Researcher: The target is an arsenate reductase from Campylobacterales, or possibly one domain of it, and the binder is a 123-residue nanobody.

Target sequence: MKVYGIKNCDSVRKAVRFLRDRNIDFEMVDFKVNPVGCDTIERWLRQIPVEALFNSRGTSYRRLGLKKLDLDDDQKREWLCRENMLIKRPVIECDDGDIVVGYDEELYKDLFNGQCDT

Starting nanobody: QVQLQESGGGLVQAGGSLRLSCAASGRTSRINAMGWFRQAPGKEREFVTAIWLGSGSTNYADSVKGRFTISRDNAKNTAYLQMNSLKPEDTAVYYCAGKRGNGVDFIPAYKYWGQGTQVTVSS

Modelled complex:
Amino acid sequence: MKVYGIKNCDSVRKAVRFLRDRNIDFEMVDFKVNPVGCDTIERWLRQIPVEALFNSRGTSYRRLGLKKLDLDDDQKREWLCRENMLIKRPVIECDDGDIVVGYDEELYKDLFNGQCDT
Amino acid sequence: QVQLQESGGGLVQAGGSLRLSCAASGRTSRINAMGWFRQAPGKEREFVTAIWLGSGSTNYADSVKGRFTISRDNAKNTAYLQMNSLKPEDTAVYYCAGKRGNGVDFIPAYKYWGQGTQVTVSS
Repeated sequence: MKVYGIKNCDSVRKAVRFLRDRNIDFEMVDFKVNPVGCDTIERWLRQIPVEALFNSRGTSYRRLGLKKLDLDDDQKREWLCRENMLIKRPVIECDDGDIVVGYDEELYKDLFNGQCDT
Repeated sequence: QVQLQESGGGLVQAGGSLRLSCAASGRTSRINAMGWFRQAPGKEREFVTAIWLGSGSTNYADSVKGRFTISRDNAKNTAYLQMNSLKPEDTAVYYCAGKRGNGVDFIPAYKYWGQGTQVTVSS
């Protein structure tokens, strides 16, 4: 299991605490240290719509001035590859490639009712 | 791998009711939600309803709200679709599907599919 995000993000901290409290092993992948490429983004977008992955409420979205560009879905896909800080955090990826985006305690309880990787 | 098997389809008059079942077998820990989709001739497959297997929370397409009810029996690994007040527009092949991850109405996220069961609503 991999947890993608930024170490200091509140949602990532909550997700990590949830996993640790349940003794679930994971690898942390920090976007600032180990960015993901388009192959990974495309793999994820086969499972979820781009709106579920694209963070339009974060600092990077505002700093890049993206609201006034009125991006379509293809443009959002391209931006996610270019600027991983636009990715909603965390992304949890099971060993079989299934993903969960964001922290939601009730979803995490359902997700880990059956083991993601064991 | 998860195997899904639908049952309960058939022919019914408008205003009538049917109950569909979907039994899941195999590695059922690989799914956290079960849903129903339908496809009418010449149309794209569309979301009908889904249930989160742990919490029991449900989602419905606007076209079926108040008429259809999804439920589950986790001991039997089975989801049920109670269809009431059926209309000719409900005529379709109904597919059971299973997924893991976010959201319940995004068809590409569903990895496991049943073979489908025909529901025909006559006027």

What is the site like?

Modeller: Numbering each chain sequentially, it includes the target's R46 to A52, C94 to V101, and the C-terminal stretch from L107, mixing hydrophobic side chains with the acidic D96 and D98. Every structure and binding verdict here is a prediction from a modelled interface, not a measurement.

Researcher: I'll name substitutions by binder position and their contacts by target position. N32 in CDR1 grazes L107, D110 and L111, and P108 in CDR3 grazes R46. Does N32→L + P108→H weaken binding?

Modeller: Yes, it is predicted to. The mutant has no reliable pose, and those light contacts don't reveal which substitution is responsible.

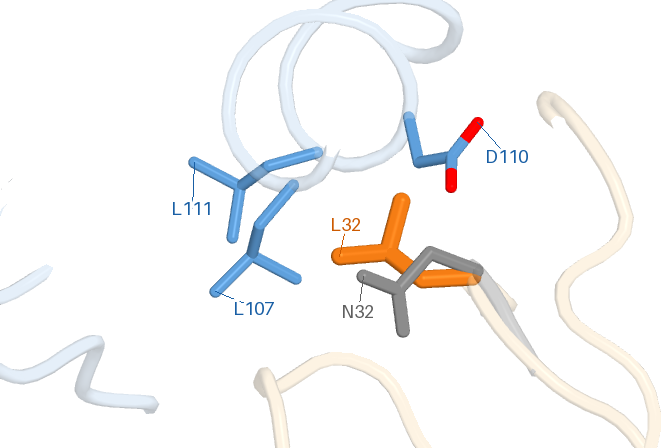
N32→L overlaid on the parent's pose near L107, D110 and L111, with old side chains gray, new ones orange and target residues blue. Dashes in these pictures mark polar contacts in a single prediction; the text goes by what most predictions agree on, which may be fewer bonds.

Researcher: R30 in CDR1 forms a salt bridge with D96. R100 in CDR3 pairs with D96 and D98 and packs against C94, D98 and L111. Does R30→K + R100→Y raise, lower or preserve binding?

Modeller: It raises predicted binding, so this becomes the parent sequence. K30 pairs with both aspartates and hydrogen-bonds to the C116 backbone. Y100 keeps the packing, adds Q115 and C116, and hydrogen-bonds to the L111 backbone. Plausibly lysine covers the charges while the ring fills more surface.

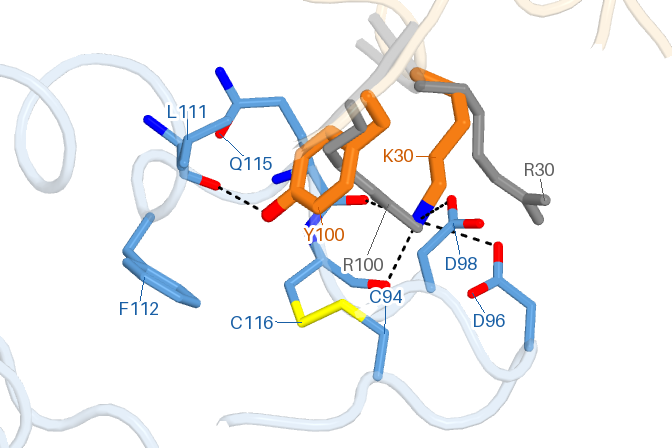
R30→K + R100→Y beside D96, D98, L111 and C116.

Researcher: Y100 has those contacts, while A109 in CDR3 only brushes Q47. Is Y100→N + A109→T expected to increase affinity?

Modeller: No, a large decrease is expected, with no dependable pose. Asparagine probably cannot cover the ring's surface, though threonine may contribute.

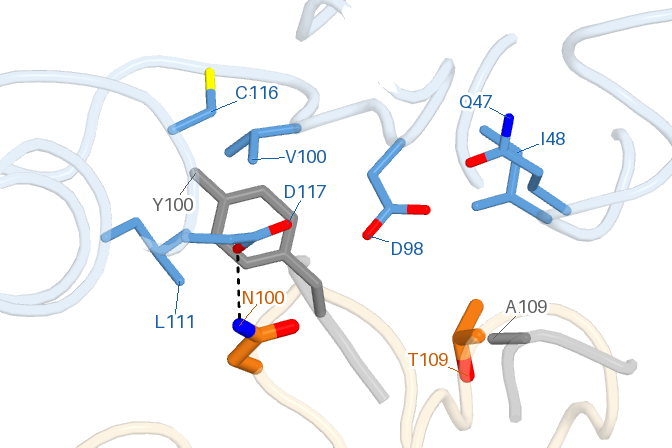
Y100→N + A109→T near Q47, D98, L111 and C116.

Researcher: R27 in CDR1 lightly touches T118. True or false: R27→Y + Y100→R + A109→V strengthens binding.

Modeller: False; predicted binding gets much weaker, and no convincing pose emerges. The starting design docks with R100, so arginine alone seems an incomplete explanation.

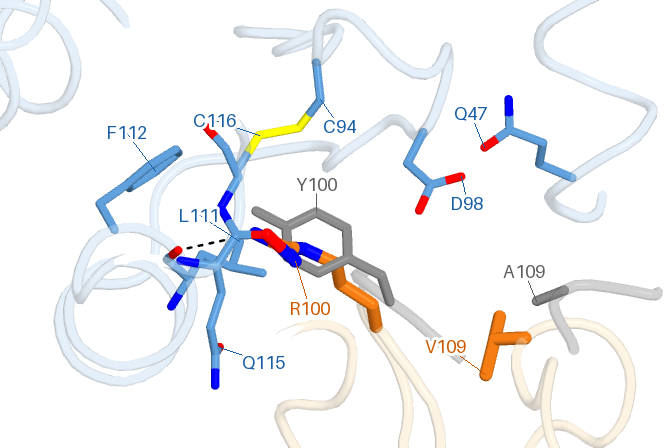
Y100→R + A109→V near Q47, D98, L111 and C116.

Researcher: W52 in CDR2 rests against L107. Does W52→L + Y100→R loosen the binder's hold?

Modeller: Yes, the modelled hold is reduced. L52 makes no lasting contact. R100 pairs with both aspartates and hydrogen-bonds to the C116 backbone, and A109 packs on Q47, but that apparently doesn't compensate for losing two aromatic side chains.

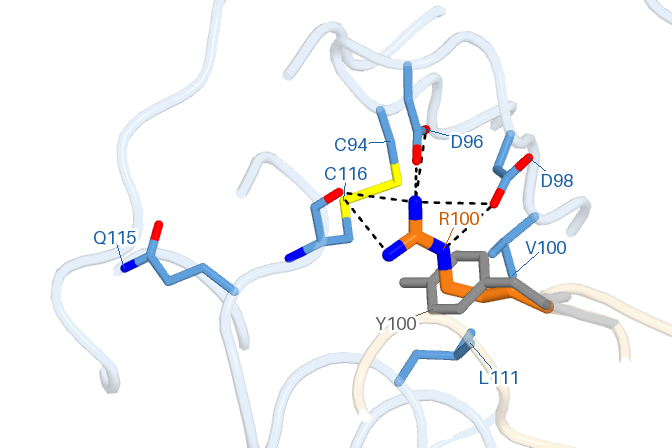
Y100→R beside D96, D98, L111 and C116.

Researcher: G103 in CDR3 has no consistent contact. Is G103→Y likely to make the binder stickier?

Modeller: No, predicted binding is about the same, so the parent sequence stays. Y103 lies against I48, P49 and A52, the binder's S55 gains a backbone hydrogen bond with D110, and A109 packs on Q47. The contacts don't explain why this brings no gain.

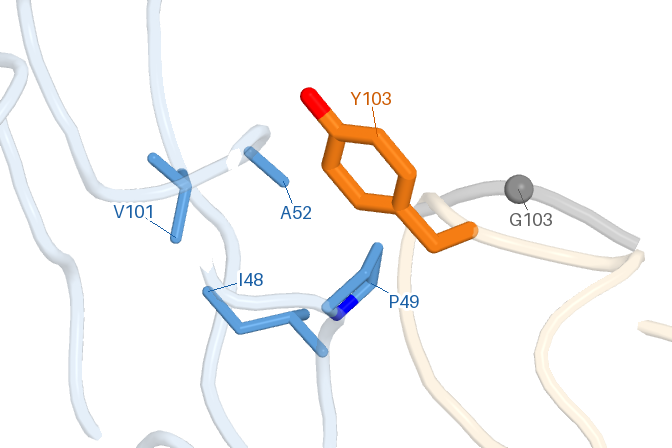
G103→Y beside I48, P49 and A52.

Researcher: Y100 still spans C94, D98, L111, Q115 and C116. Does Y100→V alone weaken binding?

Modeller: Yes, sharply, in the prediction, and the pose becomes uncertain. Valine is hydrophobic but presumably too short to bridge those residues.

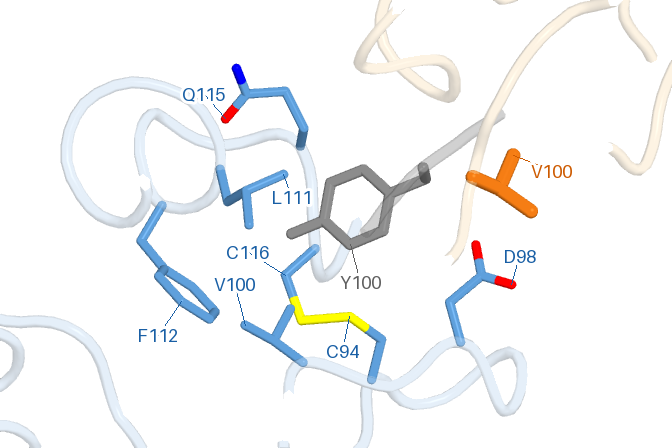
Y100→V overlaid on the parent's pose near C94, D98, L111 and C116.

Researcher: In CDR3, K99 has no stable contact, N102 packs against V100 and hydrogen-bonds to the V101 backbone, and A109 brushes Q47. Does K99→R + N102→Q + A109→G raise, lower or preserve binding?

Modeller: It raises computed binding, and all three enter the parent sequence. R99 hydrogen-bonds to the Q47 backbone. Q102 keeps the V101 bond and packs against V101 and L107, while G109 skims R46 and Q47. Longer polar side chains may reach better, but no single substitution can take the credit.

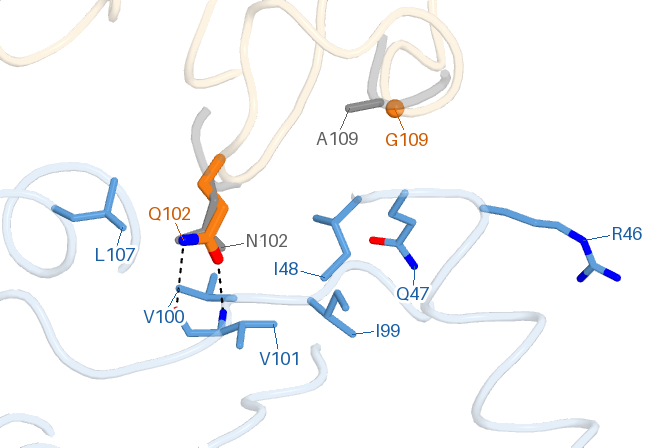
N102→Q + A109→G near R46, Q47, V101 and L107.

Researcher: P108 only grazes R46. Is P108→G expected to increase affinity?

Modeller: No real change is expected, so proline stays. G108 merely brushes R46 and Q47, suggesting the proline ring contributes little here.

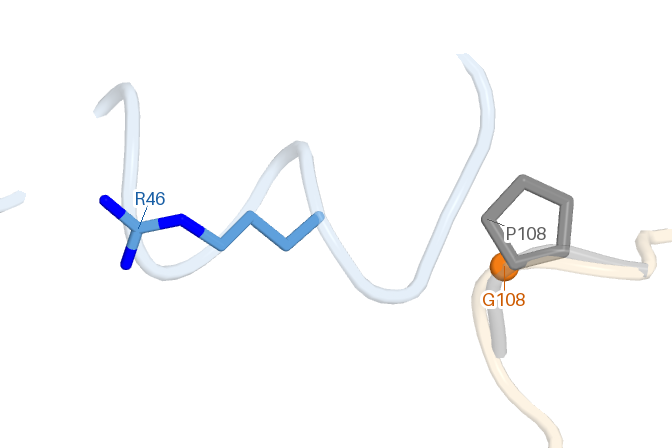
P108→G beside R46.

Researcher: G101 in CDR3 makes faint contact with I99 and L111. True or false: G101→R strengthens binding.

Modeller: False; modelled binding is far weaker, with no trustworthy pose. There may be no room for arginine, or the loop may need glycine's backbone freedom.

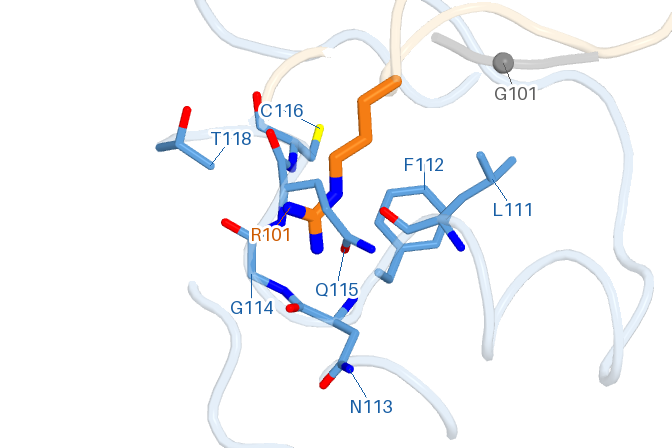
G101→R overlaid on the parent's pose near L111, F112, Q115 and C116.

Researcher: Y100 packs against D98 among others, and P108 grazes R46. Does Y100→D + P108→E reduce the hold?

Modeller: Yes, the predicted hold is greatly reduced, and no pose is credible. Aspartate would remove the ring and put negative charge beside D96 and D98, a likely cause, though glutamate's part is unresolved.

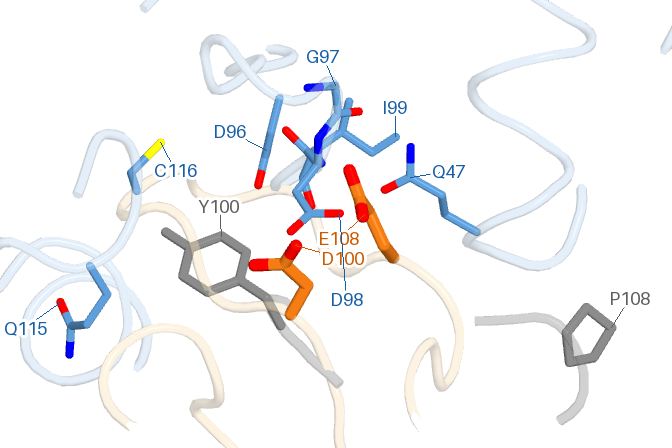
Y100→D + P108→E overlaid on the parent's pose near Q47, D96 and D98.

Researcher: Y100 retains its packing and its bond to the L111 backbone. Is Y100→R by itself likely to make the binder stickier?

Modeller: No, it is predicted to be less sticky. R100 pairs with both aspartates and hydrogen-bonds to the Q115 and C116 backbone. However, K30 loses its D98 bridge and C116 bond, gaining a bond to the T118 backbone. The two cations seem to compete for partners, whereas tyrosine complements lysine.

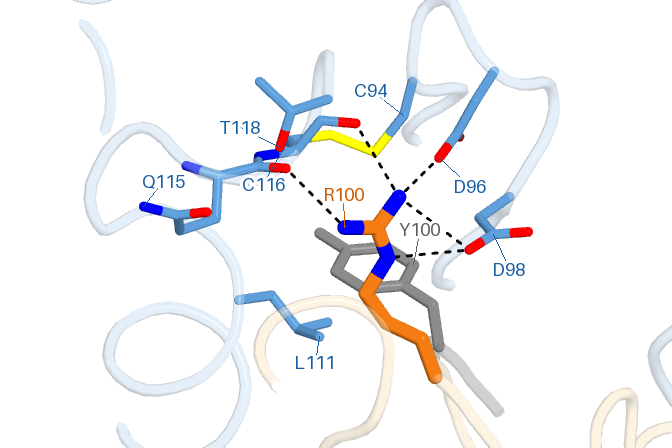
Y100→R beside D96, D98, Q115 and C116.

Researcher: G103 still lacks a regular partner. With R99, Q102 and G109 now present, does G103→Y weaken binding?

Modeller: No, it strengthens predicted binding and joins the parent sequence. Y103 again covers I48, P49 and A52, a nonpolar patch suited to a ring. Those contacts match the earlier mutant's, so the benefit may depend on how the altered loop presents it.

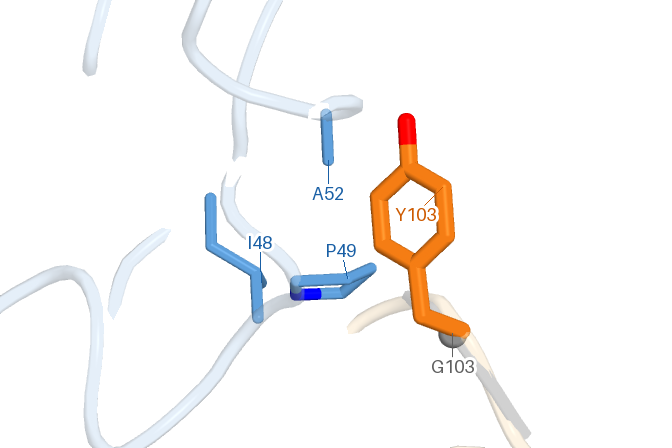
G103→Y beside I48, P49 and A52.

Researcher: K30 bridges D96 and D98 and hydrogen-bonds to the Q115 and C116 backbone. Does K30→L raise, lower or preserve binding?

Modeller: It lowers predicted binding steeply. L30 holds no steady contact, probably because this spot calls for a positive charge and hydrogen-bond donors, and leucine offers neither.

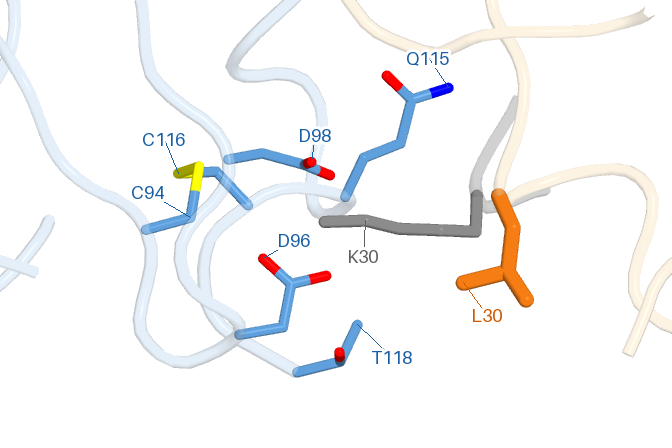
K30→L near D96, D98, Q115 and C116.

Researcher: P108 continues to graze R46. With Y103 in place, is P108→G expected to increase affinity?

Modeller: Yes, an increase is expected, and the parent sequence takes it. G108 still only skims R46 and Q47, but the binder's K111 gains a salt bridge with D96. Added flexibility may let the Y103-bearing loop settle better.

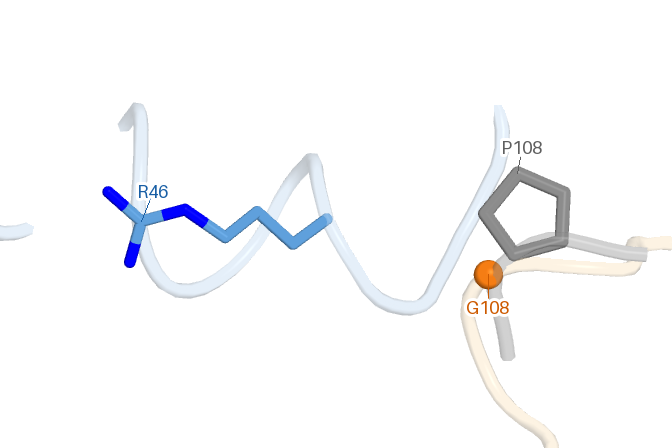
P108→G beside R46.

Researcher: F106 in CDR3 sits against Q47, I48 and P49. True or false: F106→W strengthens binding.

Modeller: False; computed binding falls heavily, and no pose is well supported. The larger indole probably doesn't fit where the phenyl ring does.

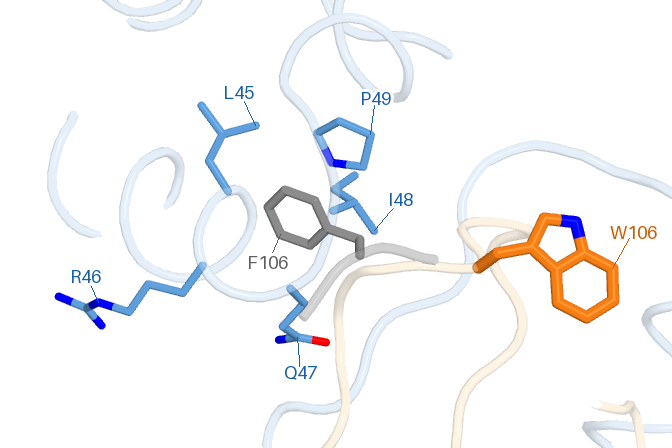
F106→W overlaid on the parent's pose near Q47, I48 and P49.

Researcher: Y100 keeps its contacts with C94, D98, L111, Q115 and C116. Does Y100→I reduce the hold?

Modeller: Yes, the predicted hold is much poorer. I100 reaches only D98 and L111, while R27 loses a hydrogen bond to T118 and K30 its D98 bridge. As with valine, hydrophobicity apparently cannot replace tyrosine's length and hydroxyl.

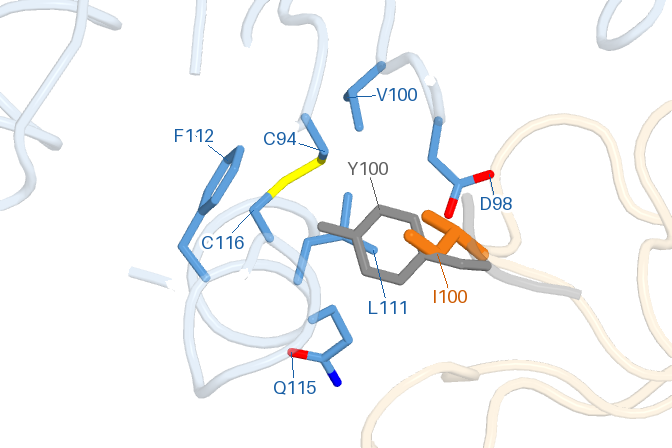
Y100→I near C94, D98, L111 and C116.

Researcher: Which design comes out best overall?

Modeller: The one carrying R30→K + K99→R + R100→Y + N102→Q + G103→Y + P108→G + A109→G. It has a confidently modelled interface and is predicted to bind far better than the start.

Final nanobody: QVQLQESGGGLVQAGGSLRLSCAASGRTSKINAMGWFRQAPGKEREFVTAIWLGSGSTNYADSVKGRFTISRDNAKNTAYLQMNSLKPEDTAVYYCAGRYGQYVDFIGGYKYWGQGTQVTVSS

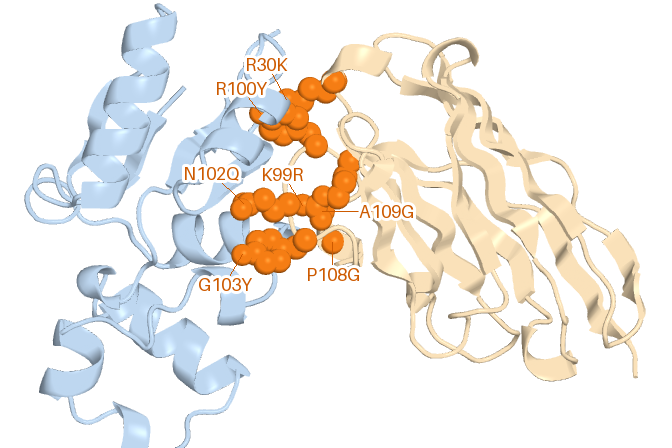
The final complex, with the target pale blue, the binder pale orange and side chains that differ from the start as orange spheres.

Researcher: What does this target want from a binder?

Modeller: The predictions favor positive charge facing the target's D96 and D98, supplied by binder K30 and K111, with tyrosine at binder position 100 spanning the target's C94, L111, Q115 and C116. Binder Y103 and F106 provide rings for the patch around target I48 and P49. Binder R99 and Q102 hydrogen-bond to the target backbone at Q47 and V101, though their benefit appears only together with G109. Glycine suits binder positions 101 and 108.

The predictions disfavor leucine at binder position 30, arginine at 101, tryptophan at 106, and shorter or charged replacements for Y100. Context matters too: Y103 and G108 look neutral in one parent sequence and helpful in a later one.